User: The target is a WXG100 family type VII secretion target from a Bacteriovoracaceae bacterium.

Target sequence: MDMKTMALQIIDLQKVAFDNGYETIVTLQDQAEKVLNAFMDQTGWFPAEGKGALLEWTTMYKKGRDDFKKAIDDGFDQLQRYISSSSLGVVQ

Starting binder: SSANNFLKIRISAFVRSQMKLALSPILLIIANDDDDDDDDETEKKIDKAEDIYDKAIEKLEKVIDDVDDPEEAIKLASEILIDNLIDLYKILA

Modelled complex:
Amino acid sequence: MDMKTMALQIIDLQKVAFDNGYETIVTLQDQAEKVLNAFMDQTGWFPAEGKGALLEWTTMYKKGRDDFKKAIDDGFDQLQRYISSSSLGVVQ
Amino acid sequence: SSANNFLKIRISAFVRSQMKLALSPILLIIANDDDDDDDDETEKKIDKAEDIYDKAIEKLEKVIDDVDDPEEAIKLASEILIDNLIDLYKILA
């Protein structure tokens, strides 16, 4: 196995690790949001700014998180293209 | 504000984790390079890889400290991570 093929395989494994970590965070945040909403619905407690402000905060956070994921996905594509076009470890 | 600070902290931690995760495979490749029979050359490549990582961490900390706009901070943090990966893989060339 040449160096280029090995590097691309390792980059792919790192992208899988990134995707798994990202999805774990998304799942945990979705569960935390559900628990908080249930707590507020059952108790009548909500932040001082109101339930609408909490929704706005959550929406902003999710957009930033999703923008981050897209930027990183594009970056991994860039890295893979860089390695694929290089003469790194070419045997032939 | 609190959404911006939370997002910056979370992204910073995730980027740090990804940069640390990237370093170990590169060090293993350097240590096991069949063409490198010089211990001094291997050590120089390892030191370079660690320096690239350390400098990327410093850049990230400056973004967290200095950049208030969350869209700009996210963009810069993403660039730091990807540039770190590219620079690490350049050592293998």
């Amino acid at each position: 196995m040449d160096m280029k093929t090995m590097a691309l395989q390792i980059i792919d494994l790192q992208k899988v690790a990134f995707d798994n970590g990202y999805e774990t965070i998304v799942t945990l945040q979705d569960q935390a949001e559900k628990v908080l909403n249930a707590f507020m619905d059952q108790t009548g407690w909500f932040p001082a700014e109101g339930k609408g402000a909490l929704l706005e905060w959550t929406t902003m956070y999710k957009k930033g998180r999703d923008d981050f994921k897209k930027a990183i996905d594009d970056g991994f594509d860039q890295l893979q293209r860089y390695i694929s076009s290089s003469s790194l470890g070419v045997v032939q | 504000s609190s959404a911006n600070n939370f997002l910056k902290i979370r992204i910073s931690a995730f980027v740090r984790s990804q940069m640390k995760l990237a370093l170990s495979p590169i060090l293993l490749i350097i240590a096991n390079d069949d063409d490198d029979d010089d211990d001094d050359e291997t050590e120089k490549k390892i030191d370079k890889a660690e320096d690239i990582y350390d400098k990327a961490i410093e850049k990230l900390e400056k973004v967290i400290d200095d950049v208030d706009d969350p869209e700009e901070a996210i963009k810069l943090a993403s660039e730091i991570l990807i540039d770190n990966l590219i620079d690490l893989y350049k050592i293998l060339a």

All structures and binding outcomes here are computed predictions, not measurements.

The first step changes binder Phe14 to Leu, Leu85 to Phe and Ile86 to Val. Where does this variant stand against the starting baseline?

Reply: Behind it in predicted binding, so the baseline stays. Originally, Phe14 lies against target Phe18, Gly21, Tyr22, Ile25 and Phe68, Leu85 meets target Phe76 and Leu79, and Ile86 also touches Leu79. The variant cannot be placed reliably on the target, and no single substitution can be blamed.

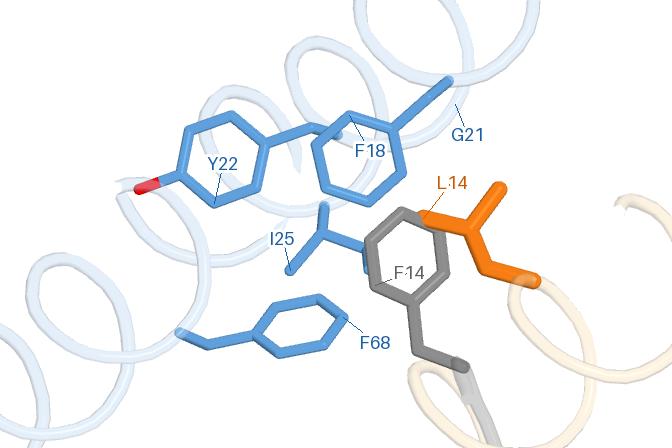
Binder Phe14 to Leu near target Phe18, Tyr22 and Phe68, with the old side chain gray, the new one orange and target residues blue. In every panel, a dashed line is a polar contact in that particular model; the description keeps to bonds found in a majority of the models.

User: Is binder Ile29 to Leu an upgrade or a downgrade?

Reply: A large predicted upgrade, and it enters the baseline. Ile29, on the binder's first helix, touches target Met3, Met6 and Ile10. Leucine keeps these and adds Ala7, although binder Gln18 loses a backbone hydrogen bond to target Gln14. Branching farther from the backbone probably fits this nonpolar patch better.

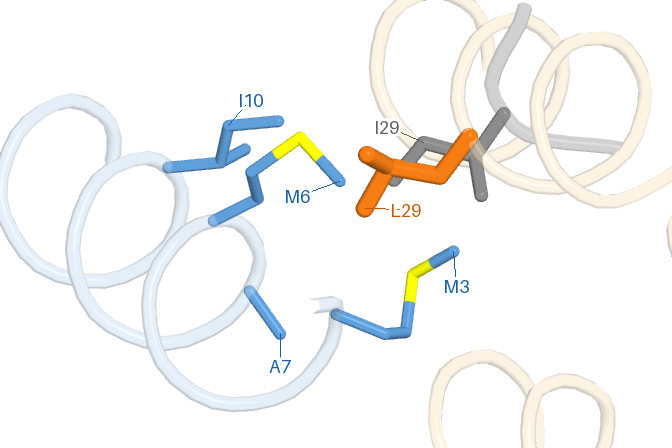
Binder Ile29 to Leu beside target Met3, Met6, Ala7 and Ile10.

User: Is binder Ile74 to Met enhancing, neutral or detrimental for affinity?

Reply: Enhancing, as modelled, and it is carried forward. In the baseline, Ile74 on the third helix contacts only target Phe68. Methionine also reaches Gly64, suggesting that a longer, flexible chain fills the space over the glycine. Nearby, binder Ser78 gains contact with target Ile72, and binder Leu81 with target Phe18.

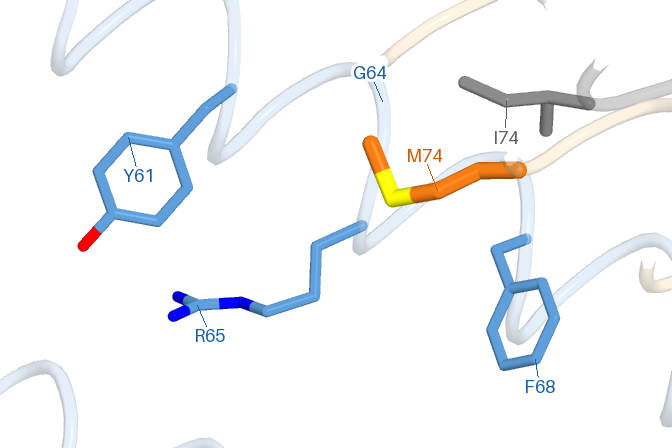
Binder Ile74 to Met near target Tyr61, Gly64, Arg65 and Phe68.

User: Would binder Ala22 to Asp disrupt binding?

Reply: Yes, severely in the prediction, so alanine stays. Ala22 only grazes target Gln14, and the aspartate variant has no dependable bound arrangement. There may be too little room or water here for a carboxylate.

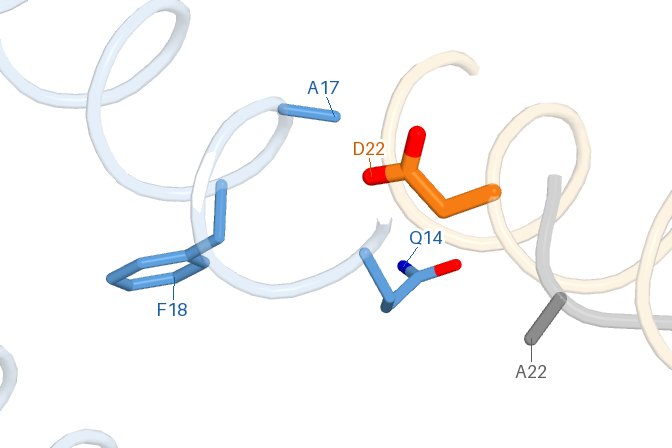
Binder Ala22 to Asp, overlaid on the earlier design's pose, near target Gln14, Ala17 and Phe18.

User: How does a binder with Ala3 to Pro, Leu7 to Glu and Tyr89 to Phe compare with the baseline?

Reply: It falls behind in predicted binding and is dropped. Pro3 touches target Trp57 as alanine does. Glu7 keeps leucine's contacts with target Trp57 and Tyr61 and adds hydrogen bonds to Gln29 and Tyr61. Phe89 adds target Ile10 to tyrosine's partners, Ala7, Ile11, Leu79 and Ile83. Burying a charge against aromatic rings may cost more than the hydrogen bonds repay, but this step does not isolate the cause.

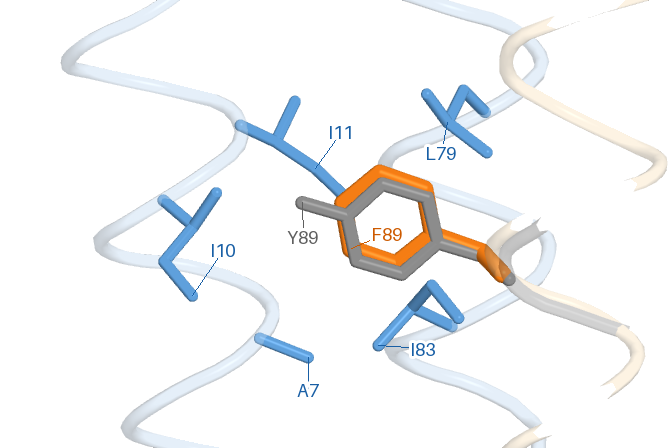
Binder Tyr89 to Phe among target Ala7, Ile10, Ile11, Leu79 and Ile83.

User: Are Phe14 to Ile, Gln18 to Val and Tyr89 to Glu together an upgrade or a downgrade for the binder?

Reply: A large predicted downgrade, and none is kept. In the baseline, Phe14 and Tyr89 occupy their hydrophobic patches, while binder Gln18 hydrogen-bonds to target Gln14 and leans on target Phe18. The variant yields no trustworthy complex. Losing both rings and bringing a charge to a nonpolar surface are plausible causes that cannot be separated from the loss of glutamine.

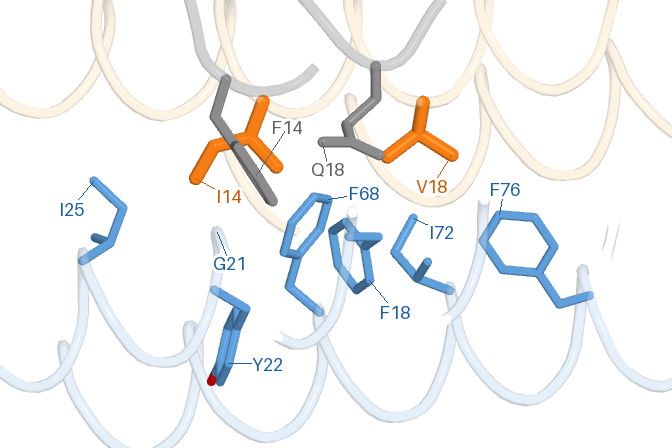
Binder Phe14 to Ile and Gln18 to Val near target Phe18, Tyr22, Ile25 and Phe68.

User: How would you classify the effect of binder Ile86 to Tyr on affinity?

Reply: Neutral by prediction, so isoleucine remains. Ile86 now touches only target Gln78. Tyrosine extends to Leu79 and Tyr82 and hydrogen-bonds to the backbone of Gln78 and Leu79. The contacts do not explain why this brings no benefit.

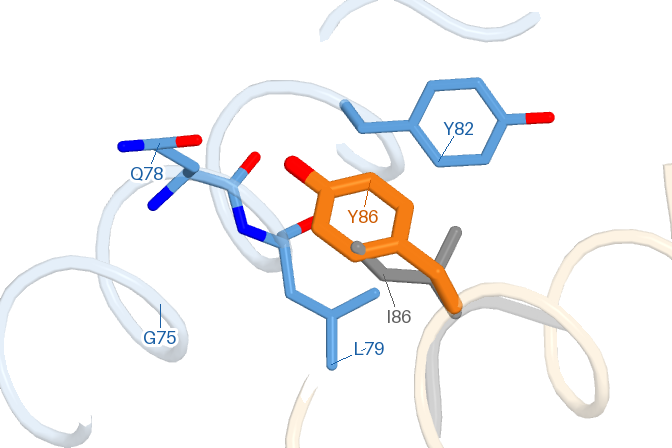
Binder Ile86 to Tyr beside target Gly75, Gln78, Leu79 and Tyr82.

User: Would binder Arg10 to Glu disrupt binding?

Reply: No, it is predicted to enhance binding, and it joins the baseline. Arginine merely skims target Ile25, Leu28 and Gln29. Glutamate settles against Ile25 and Gln29 and hydrogen-bonds to the latter, while binder Gln18 gains a hydrogen bond to the backbone of target Phe18. A shorter chain that accepts hydrogen bonds seems to suit the Gln29 amide.

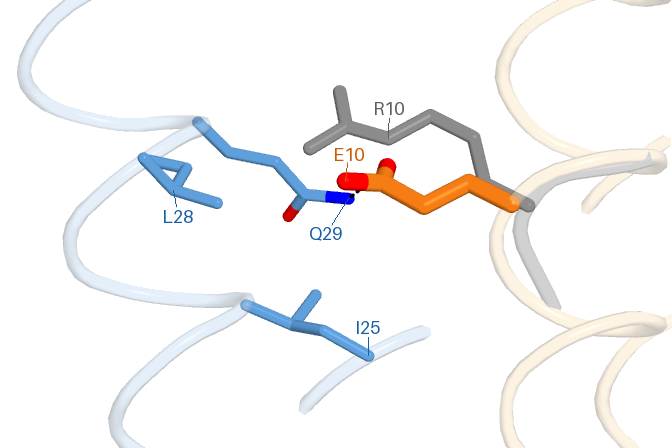
Binder Arg10 to Glu near target Ile25, Leu28 and Gln29.

User: Where does binder Leu92 to Trp stand relative to the baseline?

Reply: Level with it in modelled binding, so it is not adopted. Leucine touches target Leu88, and tryptophan also reaches Met3, Ala7 and Ile83. However, binder Leu29 loses target Met3 and binder Gln18 loses its hydrogen bonds to target Gln14, so gains and losses may cancel.

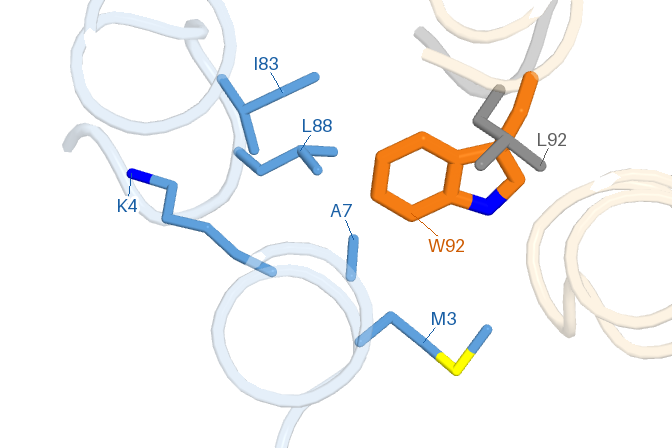
Binder Leu92 to Trp near target Met3, Ala7, Ile83 and Leu88.

User: Does Phe14 to Trp upgrade or downgrade the binder?

Reply: It sharply downgrades predicted binding, and phenylalanine stays. Tryptophan meets the same target residues, but binder Glu10 no longer rests against target Gln29, binder Glu71 leaves target Gly64, and binder Gln18 loses its hydrogen bond to target Phe18. The larger ring may be pushing neighboring contacts apart.

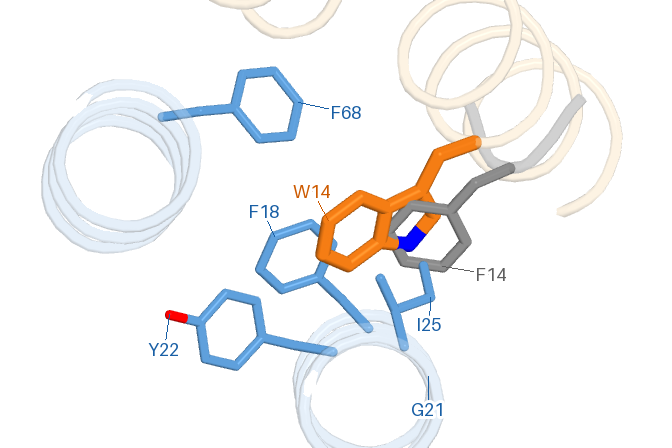
Binder Phe14 to Trp among target Phe18, Gly21, Tyr22, Ile25 and Phe68.

User: With Glu10 now in the binder, is Ile86 to Tyr enhancing, neutral or detrimental?

Reply: Neutral again for computed affinity, and the baseline holds. Tyrosine once more reaches beyond target Gln78 to Leu79 and Tyr82, and it hydrogen-bonds to the Gln78 backbone. Binder Gln18 loses its hydrogen bond to target Phe18, possibly offsetting that.

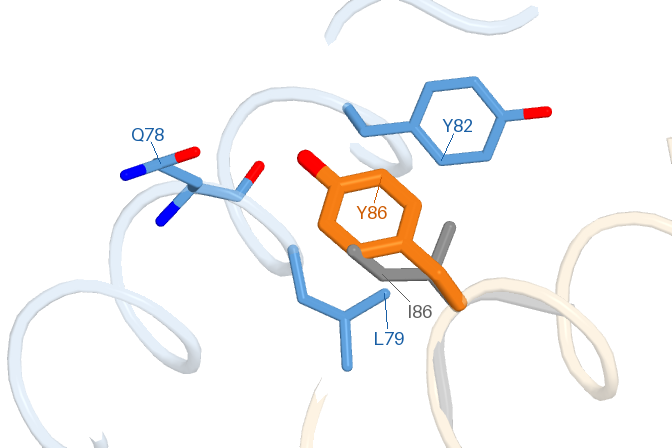
Binder Ile86 to Tyr beside target Gln78, Leu79 and Tyr82.

User: Would binder Leu29 to Val disrupt binding?

Reply: Yes, binding is expected to weaken, so leucine is retained. Valine holds target Met3 and Met6 but gives up Ala7 and Ile10. Both isoleucine and valine miss Ala7 and trail leucine, which suggests that reach across this patch matters.

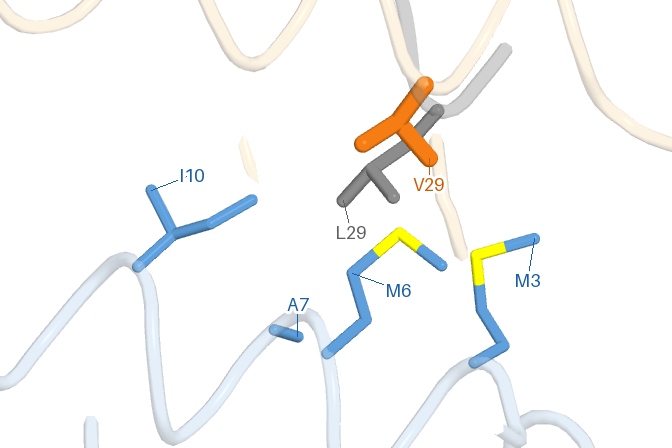
Binder Leu29 to Val beside target Met3, Met6, Ala7 and Ile10.

User: Where does binder Leu21 to Asn stand?

Reply: Level with the baseline in predicted binding, and it is not kept. Leucine only brushes target Gln14 and Ala17, and asparagine makes no lasting contact. Binder Gln18 loses its hydrogen bonds to the target while binder Tyr89 gains one to target Gln14, so those Gln18 bonds appear replaceable.

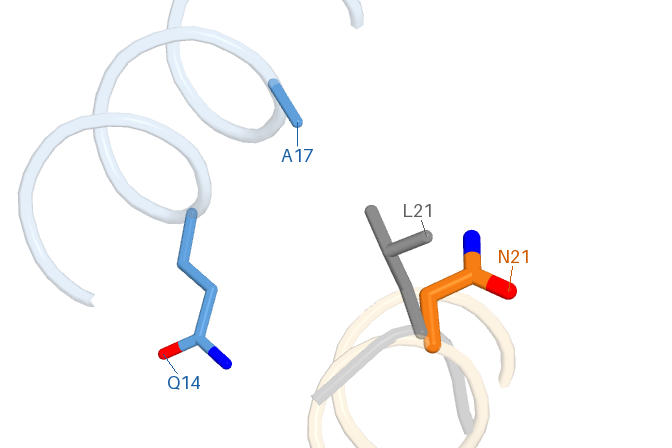
Binder Leu21 to Asn near target Gln14 and Ala17.

User: Is binder Asp33 to Glu an upgrade or a downgrade?

Reply: Neither; the prediction is a sideways move, and aspartate stays. This loop residue touches target Met3 either way, and the longer side chain carries the same charge without finding a new partner.

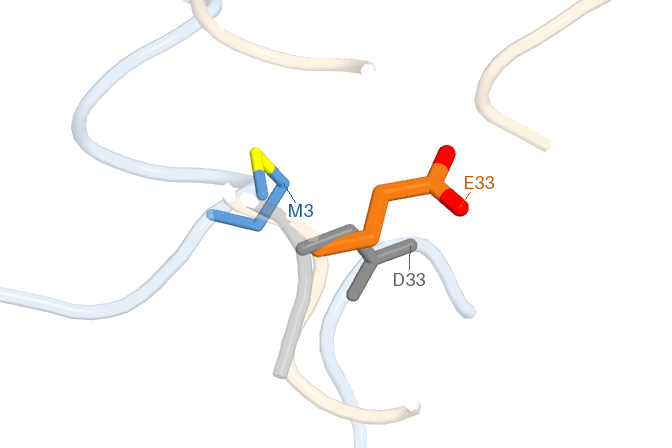
Binder Asp33 to Glu beside target Met3.

User: How would you classify binder Leu81 to Tyr, Ile82 to Val and Ala93 to Val together?

Reply: As enhancing predicted affinity, and all three enter the baseline. Tyr81 keeps leucine's contacts with target Phe18 and Ile72 and adds Phe76. Val82 covers target Ile72 and Gly75 as isoleucine does. At the binder's tail, Ala93 hardly reaches target Tyr82 and Leu88, whereas valine rests on Tyr82 and Ser86. Added aromatic contact and a better seated tail could both help, but no substitution can be credited alone.

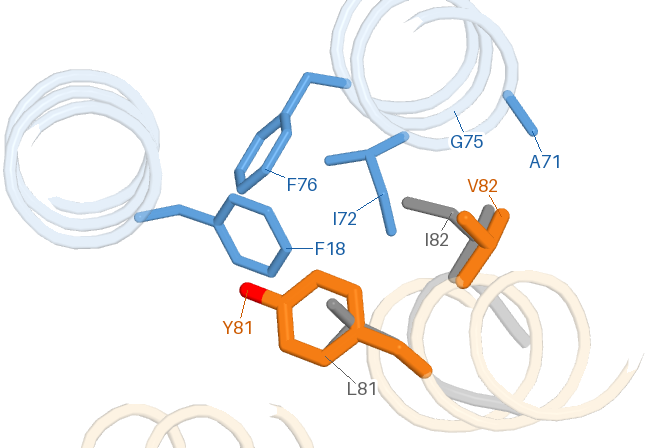
Binder Leu81 to Tyr and Ile82 to Val near target Phe18, Ile72, Gly75 and Phe76.

User: Would binder Ser2 to Leu, Pro25 to Asn and Asp66 to Ala disrupt binding?

Reply: No, modelled binding looks undisturbed, and the baseline is unchanged. Binder positions 2 and 66 have no stable target partner before or after. Asn25 keeps proline's contact with target Ile10 and adds a hydrogen bond to Gln14, with no net gain for the set.

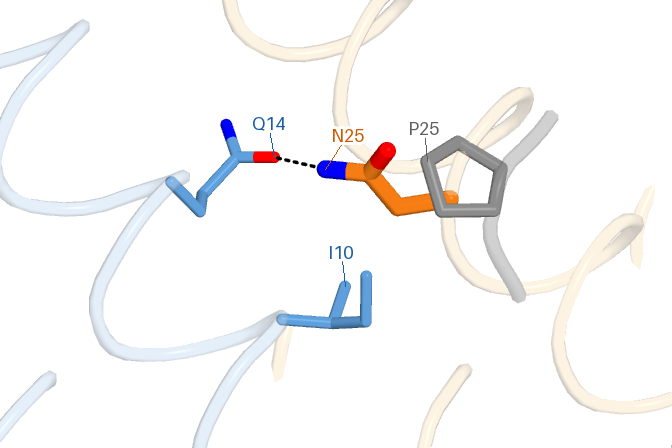
Binder Pro25 to Asn near target Ile10 and Gln14.

User: Where do Ala3 to Pro, Glu72 to Asp and Tyr89 to Phe leave the binder?

Reply: Level with the baseline in predicted binding, so none is adopted. Pro3 retains target Trp57, and neither acid at binder position 72 engages the target steadily. Phe89 keeps target Ile11, Leu79 and Ile83, trading the Gln14 hydrogen bond for contact with Ala7. This points to Leu7 to Glu as the likely liability in the earlier set with Pro3 and Phe89, though the baseline has since changed.

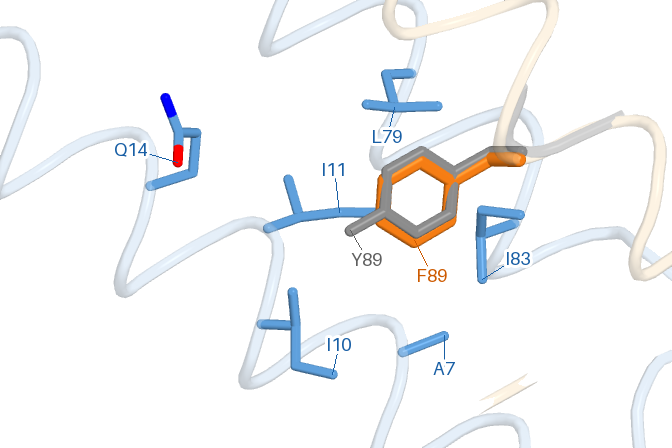
Binder Tyr89 to Phe among target Ala7, Ile11, Gln14, Leu79 and Ile83.

User: Is binder Ser2 to Leu alone an upgrade or a downgrade?

Reply: Neither, according to the prediction, so serine remains. Neither side chain holds a contact with the target from this end of the first helix, which probably explains the indifference.

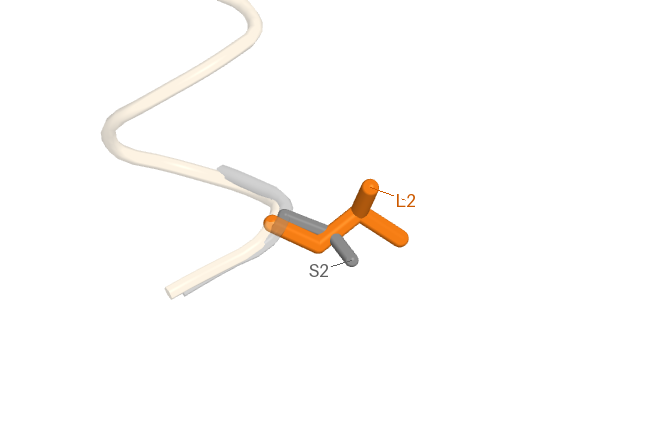
Binder Ser2 to Leu, with no target residue close enough to draw.

User: Which design is best overall, and what does this target want from a binder?

Reply: The best carries Arg10 to Glu, Ile29 to Leu, Ile74 to Met, Leu81 to Tyr, Ile82 to Val and Ala93 to Val. It is predicted to bind far better than the start, with a confidently modelled interface.

Final binder: SSANNFLKIEISAFVRSQMKLALSPILLLIANDDDDDDDDETEKKIDKAEDIYDKAIEKLEKVIDDVDDPEEAMKLASEIYVDNLIDLYKILV

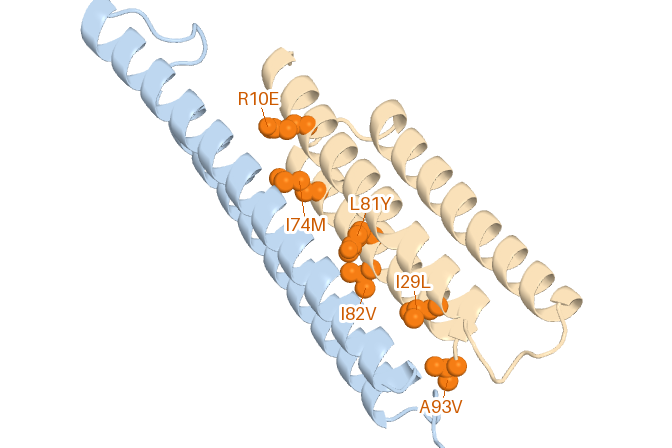
The whole final complex, with the target pale blue, the binder pale orange and side chains that differ from the start as orange spheres.

The predictions favor a largely hydrophobic face on the binder's first and third helices, with side chains sized to their sites. On the first helix, they favor phenylalanine at 14, set among target Phe18, Gly21, Tyr22, Ile25 and Phe68, and leucine at 29, spanning target Met3, Met6, Ala7 and Ile10. Glutamate at 10 supplies a hydrogen bond to target Gln29, and position 22 does better as a small, uncharged alanine.

On the third helix, they favor flexible methionine at 74 over target Gly64 and Phe68, and accept tyrosine or phenylalanine at 89 against target Ile11, Leu79 and Ile83. Binder Tyr81, Val82 and the terminal Val93 are favored as a group.

In the binder, the predictions argue against tryptophan at 14, aspartate at 22, valine or isoleucine at 29, and probably glutamate at 7. Aliphatic residues at 14 and glutamate at 89 are suspect, though seen only in combinations. Larger rings at 86 or 92 add contacts without improving predicted binding, so fit within the main hydrophobic patches appears to matter more than added bulk.